The target is a pentapeptide repeat protein from Hoeflea.

Target sequence: MTKLIQASIAAIISLSFSNAAMAACSDPLGPKVDWSGCDKNHAYLTSADLTGADLTGANLYAANLYNADLGGADLRRADLTYANLMDAYLYGADMTDAIWTDGRLCAANSIGVCK

Starting binder sequence: QKKMKKLSHEEFLEKMVEIDPENAEEYRKLIEKIKAIKAGKKVSAEEFIKTQSDYQRILEENQDSYDELQEELNQ

Co-folded model of the target and the binder:
């Protein structure tokens, strides 16, 4: 867009940037979804396929991840406080610096387990 | 379509009863808690958190066994 209609285009561009940011966190769940930094508190994610998802810094406070597939997901710095991870699959998931379900901070090299 | 076979928490703990019989009673008690919660038993938030923390500790202490069992399941 080499030239813009002044006020109308500027307003549309501003709304588009806001909508684009919201659209990224509104992307449908699925393998390798980029939900980095997204607010997913209390999300209902039972049995979700989040294999390889980017969940870095995501707010998953009290999310229901029962039976979810998080294999290989990037959960670094995610907040999992009170999340339901019963039967969740975490093999290869990176939980370094995540806040675990009981509120403890996961140590460096927390791959597949919160150390 | 998912063809990856995954060890459930119960399945891993059932294998741990066989692998590490010295702690079998601990594993069996945790299996019972997990089964009850999955069947709809209402538990306090504190008990739910503890159940997940107990499983995570066992997984952390036995990660090599878990990895081997998980690989065997998908071979």
């Amino acid at each position: 867009m080499t030239k813009l209609i002044q006020a109308s285009i500027a307003a549309i561009i501003s709304l588009s940037f806001s909508n684009a940011a919201m659209a990224a966190c509104s992307d449908p769940l699925g393998p390798k979804v980029d939900w980095s930094g997204c607010d997913k508190n209390h999300a209902y994610l039972t049995s979700a396929d989040l294999t390889g998802a980017d969940l870095t810094g995501a707010n998953l406070y009290a999310a229901n991840l029962y039976n979810a597939d998080l294999g290989g997901a990037d959960l670094r710095r995610a907040d999992l406080t009170y999340a339901n991870l019963m039967d969740a699959y975490l093999y290869g998931a990176d939980m370094t610096d995540a806040i675990w379900t009981d509120g403890r901070l996961c140590a460096a090299n927390s791959i597949g387990v919160c150390k | 379509q998912k063809k990856m076979k995954k060890l459930s928490h119960e399945e891993f703990l059932e294998k741990m009863v066989e692998i590490d019989p010295e702690n079998a009673e601990e594993y069996r008690k945790l299996i019972e808690k997990i089964k009850a919660i999955k069947a709809g038993k209402k538990v306090s938030a504190e008990e739910f958190i503890k159940t997940q923390s107990d499983y995570q500790r066992i997984l952390e202490e036995n990660q090599d066994s878990y990895d081997e069992l998980q690989e065997e399941l998908n071979q």

All structures and binding effects described here come from computational prediction, and none has been measured.

The first step makes L59M and E60D in the third helix of the starting binder, and the variant is predicted to bind much more weakly. Originally both residues lie against target V113, and E60 also meets target K115. The variant has no reliable placement on the target, so its contacts cannot assign the loss to either mutation. The starting design remains the parent sequence, the best so far and the one on which the next step is made.

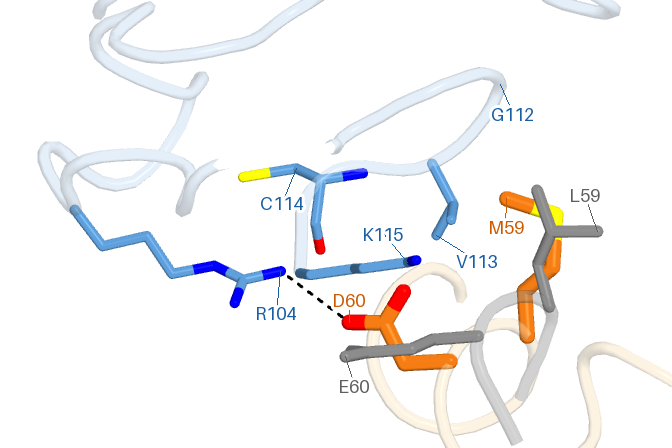
L59M and E60D near target V113 and K115, with old side chains in gray, new ones in orange and target residues in blue. Only one of the repeated predictions is pictured each time, with dashes for its possible hydrogen bonds; the discussion ignores those that don't recur across predictions.

Pairing L59K with E60D also gives a far poorer predicted binder, again without a dependable pose. Lysine brings a charge to a position that covers the hydrophobic target V113, which could be costly. The two variants share E60D, however, so neither reveals the effect of position 59 alone.

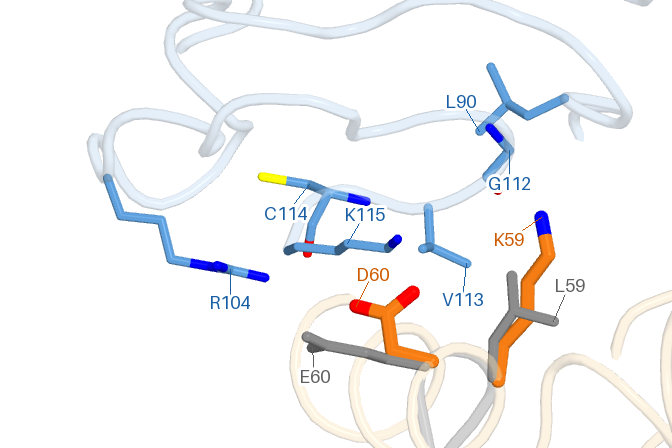
L59K and E60D, overlaid on the parent's pose, near target V113 and K115.

With E60K alone, predicted binding is much weaker. The contacts of binder E60 with target V113 and K115 give way to an uncertain binding mode. Target K115 and the nearby R104 are both positively charged, so reversing the binder's charge here plausibly turns attraction into repulsion.

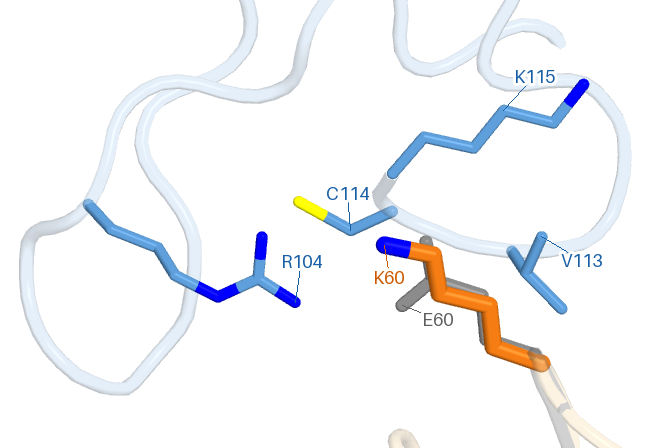
E60K beside target R104, V113 and K115.

The next step combines S8P and L59N, and the result is predicted to bind more weakly. In the parent, S8 in the binder's opening loop only grazes target D87, while L59 covers target V113. No clear pose emerges for the variant. A small polar amide may be a poor partner for valine, but proline also restricts the loop, and the effects cannot be separated.

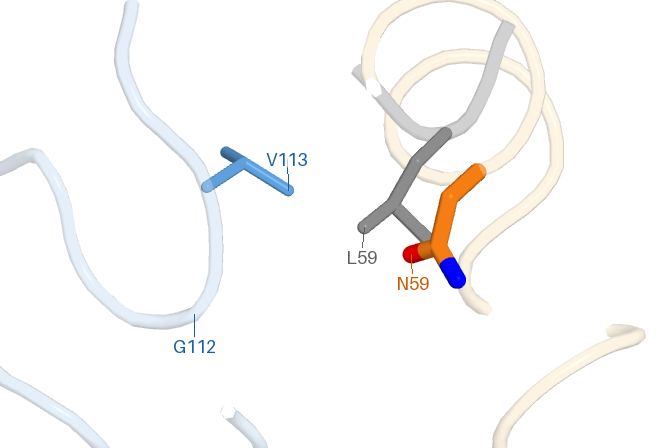
L59N beside target G112 and V113.

E60D by itself makes a much poorer predicted binder, with no trustworthy pose. This mutation is therefore enough to account for the losses in the first two steps. Aspartate keeps the negative charge but is one methylene shorter than glutamate. Taken with E60K, this suggests that the position needs both an acidic tip and enough length to lie along target V113 and K115.

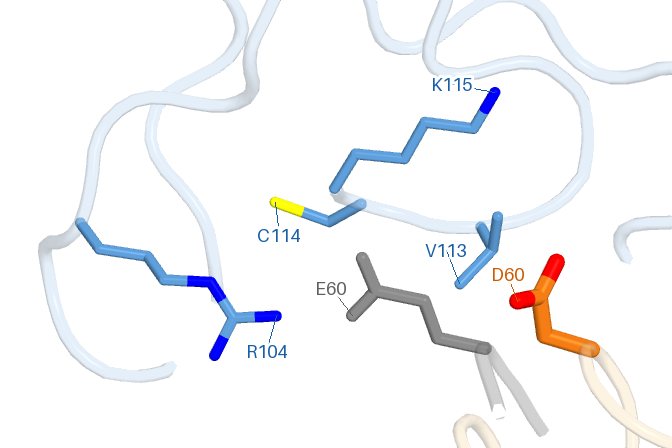
E60D beside target R104, V113 and K115.

The Q56H variant is predicted to bind more tightly. Glutamine at this position in the third helix touches target W100 and V113, whereas histidine rests on W100 alone. Binder Q52 also gains a contact with target L85, while binder K38 loses one with target Y66. The flat imidazole ring may fit the tryptophan's indole better than a flexible amide does. Q56H is carried into the parent sequence.

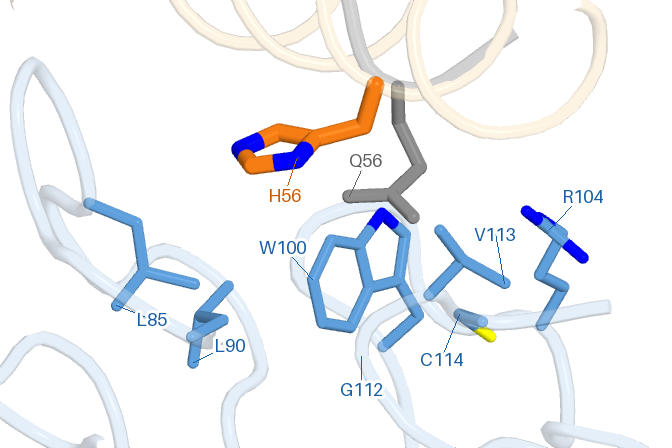
Q56H among target L85, W100 and V113.

When S53L and H56D are made together, predicted binding is weaker. Leucine still touches target D102 but cannot supply the serine's hydrogen bond to it. Aspartate trades the histidine's packing on target W100 for a hydrogen bond. Binder Q52 also loses target L85, and binder K6 exchanges its salt bridge with target D69 for a hydrogen bond to the backbone of target N67. Either mutation could be responsible, and the new bonds evidently do not compensate.

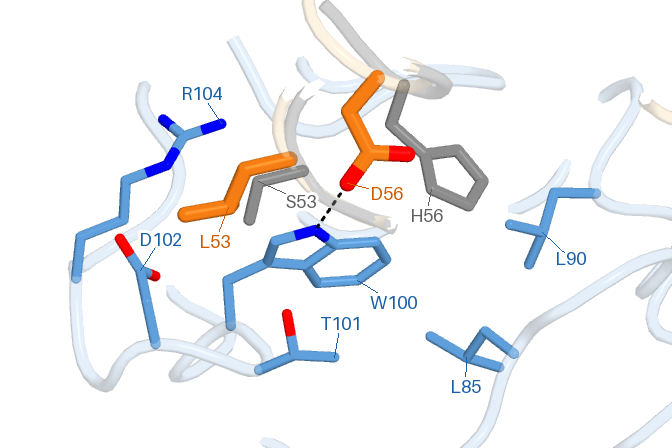
S53L and H56D near target W100 and D102.

F48T yields a poorer predicted binder. The phenylalanine, in the binder's third helix, lies across target N84 and M86, while threonine makes no lasting contact. Binder Q52 shifts its packing from target L85 to M86. Methionine's sulfur and methyl group pair well with aromatic rings, and threonine is probably too small to cover the same surface.

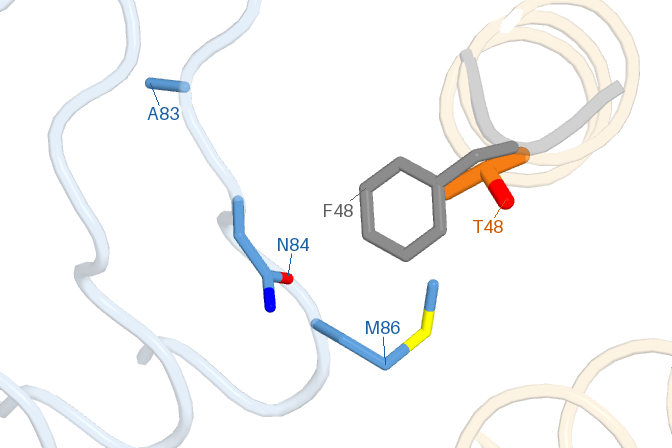
F48T beside target N84 and M86.

M4Q with T51I leaves predicted binding about the same. In the binder's opening loop, glutamine rests on target Y89 as methionine does. Position 51 goes from no regular contact to a glancing one with target M86, and binder Q70 picks up target Y91. These peripheral changes seem to matter little, and the parent is retained.

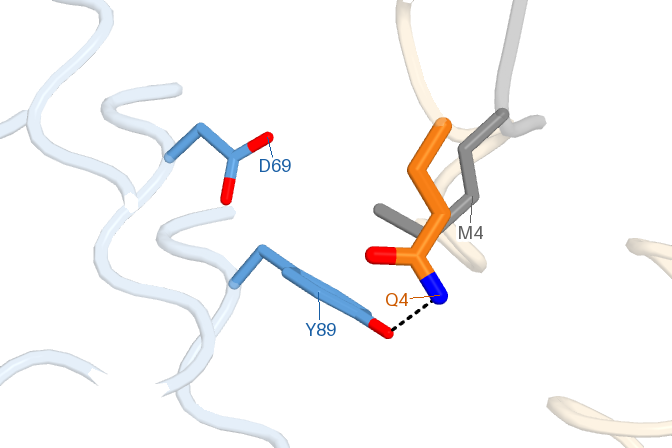
M4Q near target D69 and Y89.

The binder mutations K38F and Y66R together give much weaker predicted binding. K38, in the second helix, forms a salt bridge with target D87, which phenylalanine gives up for packing on target Y66. At binder position 66, faint contacts with target Y89 and Y91 become a faint one with target G112. Binder K6 also loses its salt bridge with target D69, and binder F48 slips off target M86. Lost charge pairing is a plausible cause, though neither mutation is tested alone.

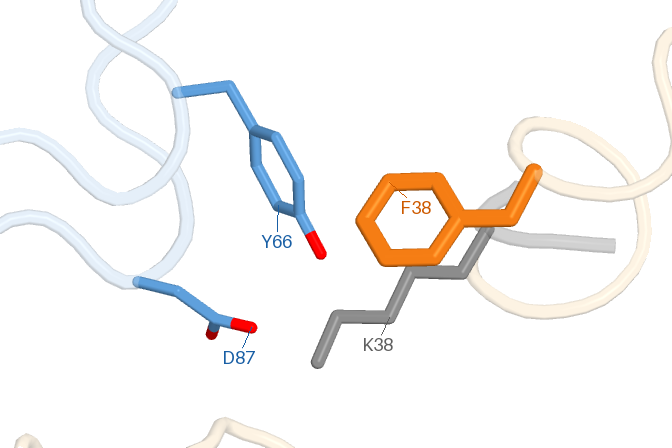
K38F beside target Y66 and D87.

A variant carrying M4P and L59P is predicted to bind more weakly. P4 only brushes target Y89, and P59 no longer covers target V113. Farther along the helix, binder Q63 loses target I111 and V113, and binder D67 loses target Y91, although new hydrogen bonds appear elsewhere. Proline lacks the amide hydrogen that a helix needs, so distortion around position 59 could explain this run of lost contacts.

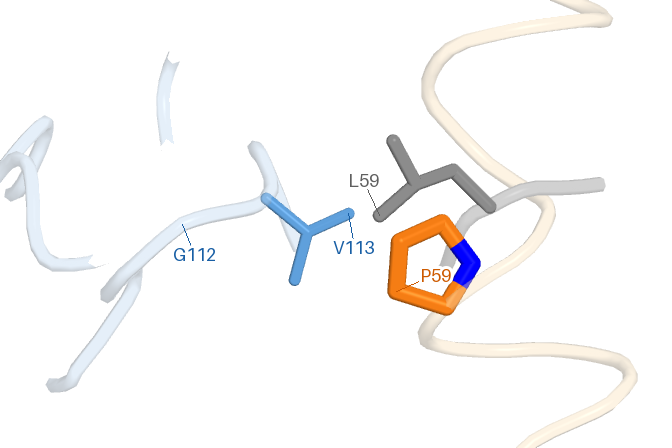
L59P beside target G112 and V113.

H9D and E10L, in the binder's first helix, produce a better predicted binder. D9 keeps the histidine's backbone-mediated hydrogen bonding and packing with target D87, but loses target M86 and sets a negative charge close to that of D87. L10, like the glutamate before it, hardly touches D87. The contacts do not explain the gain. Aspartate is often favorable near the start of a helix, so an effect within the binder is possible. Both mutations join the parent sequence.

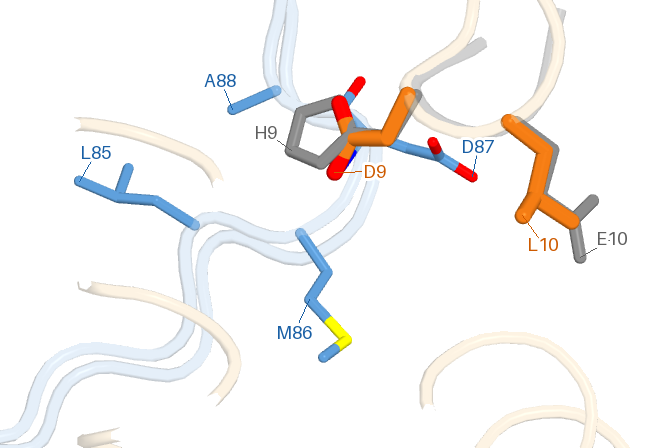
H9D and E10L near target M86 and D87.

With K6H and I34K, the design is predicted to bind far more weakly. In the parent, K6 forms a salt bridge with target D69 and lies on target Y89, while I34 in the second helix meets target M86. The variant cannot be placed with confidence. Histidine is shorter than lysine and mostly uncharged, and K34 puts a charge at a hydrophobic contact, so either may contribute.

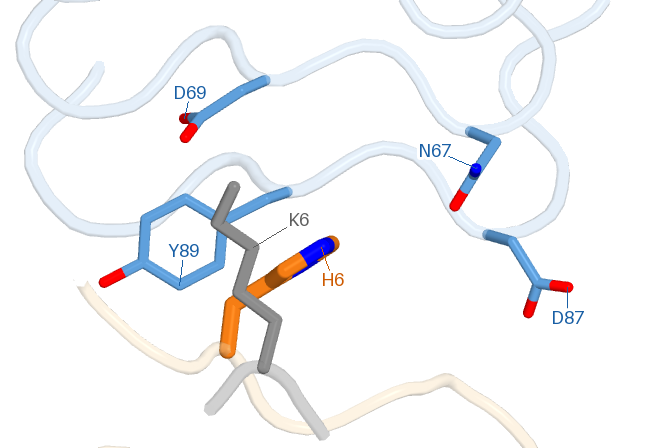
K6H near target D69 and Y89.

Predicted binding is stronger after M4R and D67E. Methionine at position 4 only skims target Y89 in this parent, and arginine has no persistent contact. E67, toward the end of the third helix, rests on target Y91 as aspartate does, and binder E71 gains a hydrogen bond to that tyrosine. Glutamate favors helices more than aspartate and may steady this segment, but the gain belongs to the pair. Both mutations are carried forward.

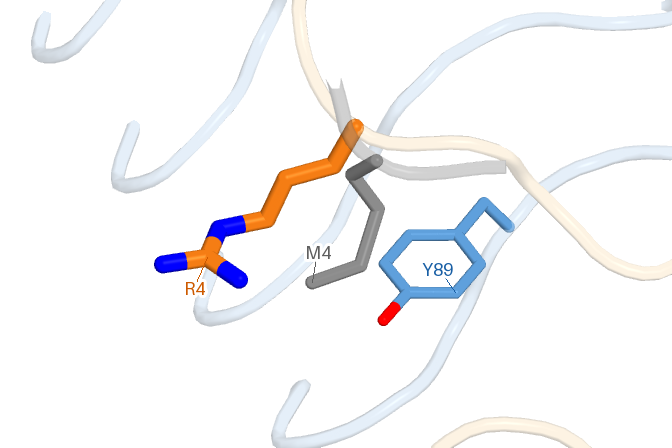
M4R near target Y89.

Combining I34W with Q52I makes a far poorer predicted binder. Tryptophan keeps the contact of position 34 with target M86. Q52, however, hydrogen bonds to the target backbone at A83, L85 and M86, and isoleucine can only pack, against target M86 and T101. Binder H56 also loses the contact with target L85 and the hydrogen bond to target W100 that it has in this parent. Leaving backbone groups without a polar partner is a likely cost, though the bulk of W34 may add to it.

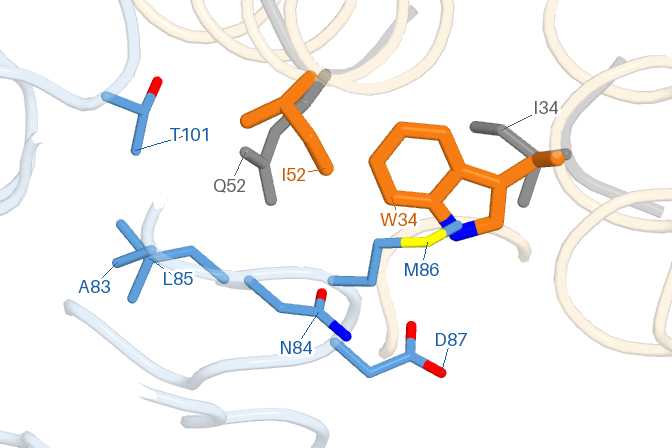
I34W and Q52I near target A83, L85, M86 and T101.

The single mutation L59I is predicted to bind much more weakly. Leucine sits against target V113, but its isomer scarcely reaches it, and binder H56 again loses its packing on target L85 and its hydrogen bond to target W100. Isoleucine branches closer to the backbone, which may disturb the seating of the helix. Hydrophobicity alone is apparently insufficient here, and no replacement tried so far gives a variant that matches its leucine parent.

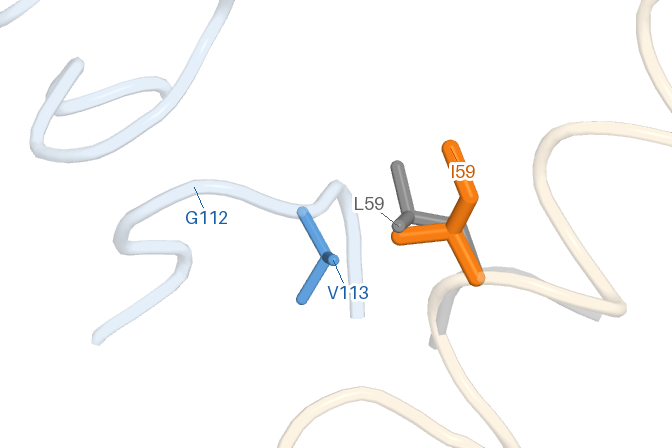
L59I beside target G112 and V113.

For K6E with Q63H, predicted binding is far weaker. E6 still lies on target Y89 but brings a like charge near target D69, which now pairs with binder K3. H63 packs against target G112 and V113 without the glutamine's hydrogen bond to the backbone of target I111. Repulsion and the missing bond are both reasonable explanations, and this step cannot distinguish them.

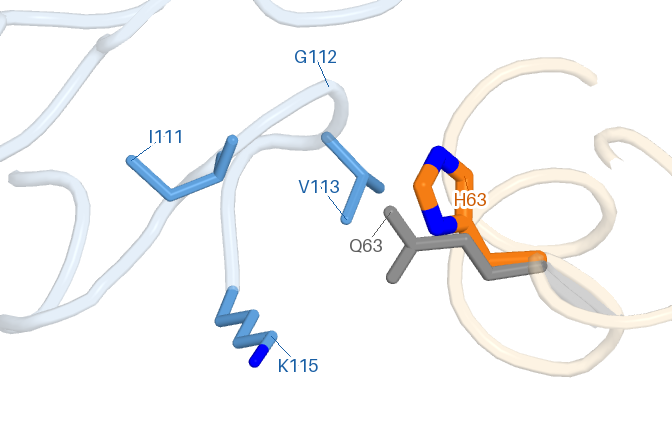
Q63H near target I111, G112 and V113.

Q1K and I49P together give a much poorer predicted binder, with no well-defined pose. Q1 has no regular contact with the target, whereas I49 in the third helix lies against target Y82 and D102. Proline is the likelier cause, since it could both reduce that packing and strain the helix beside binder F48 and Q52, but it is not tested separately.

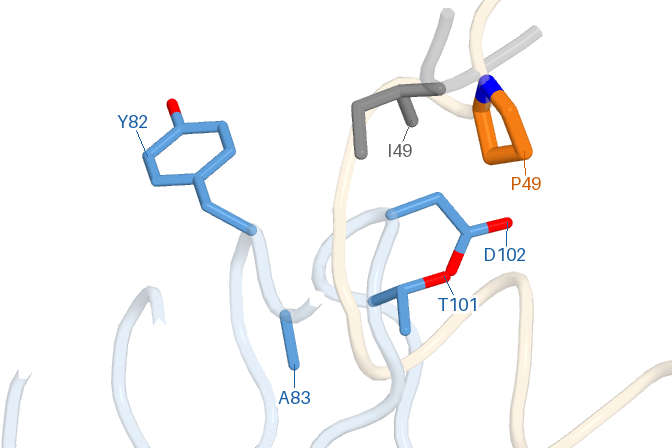
I49P, overlaid on the parent's pose, near target Y82 and D102.

K2Q and K6M leave predicted binding essentially unchanged. Position 2 stays clear of the target with either residue. In this parent K6 rests on target Y89 without the earlier salt bridge, and methionine keeps that contact while adding target N67 and D69. A long neutral side chain thus seems able to stand in for lysine. The parent is retained.

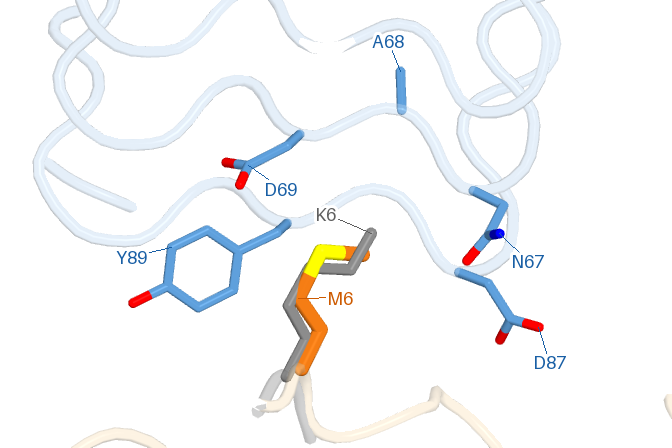
K6M near target N67, D69 and Y89.

The best design carries M4R, H9D, E10L, Q56H and D67E. It has a confidently modelled interface and is predicted to bind much more tightly than the starting binder.

Final binder sequence: QKKRKKLSDLEFLEKMVEIDPENAEEYRKLIEKIKAIKAGKKVSAEEFIKTQSDYHRILEENQDSYEELQEELNQ

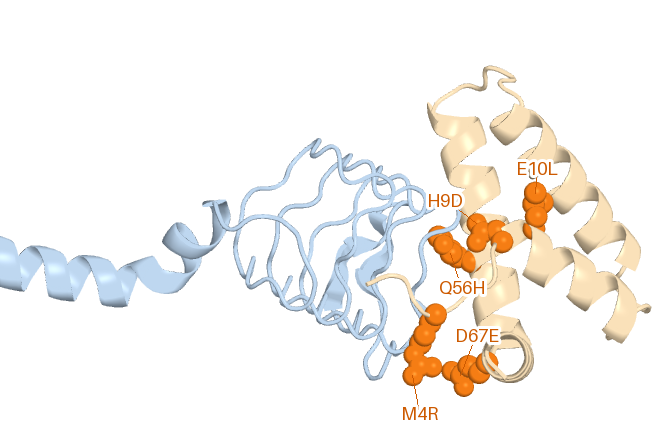
The final complex, with the target in pale blue, the binder in pale orange and the side chains that differ from the start as orange spheres.

Against this target, the predictions favor a binder whose third helix presents closely fitted side chains to a largely loop-built surface. Single mutations give the clearest evidence: a large aromatic residue at binder position 48 for target N84 and M86, histidine at 56 for target W100, leucine at 59 for target V113, and glutamate at 60 for target V113 and K115.

Paired mutations lend less certain support to binder Q52 and Q63, whose amides bond to the target backbone, and to binder S53, whose hydroxyl meets target D102. The same holds for binder K38 opposite target D87, and for hydrophobic binder I34 and I49 against target M86 and Y82, respectively. At the margins, the predictions favor D9 with L10 and R4 with E67 as pairs in the binder, and accept lysine or methionine at position 6 over target Y89.

The changes they disfavor are shrinking binder F48, shortening or reversing the charge of E60, and replacing L59 even with its isomer. More tentatively, they argue against proline in the third helix, an acid at binder position 6 beside target D69, and giving up the glutamines that satisfy the target's backbone.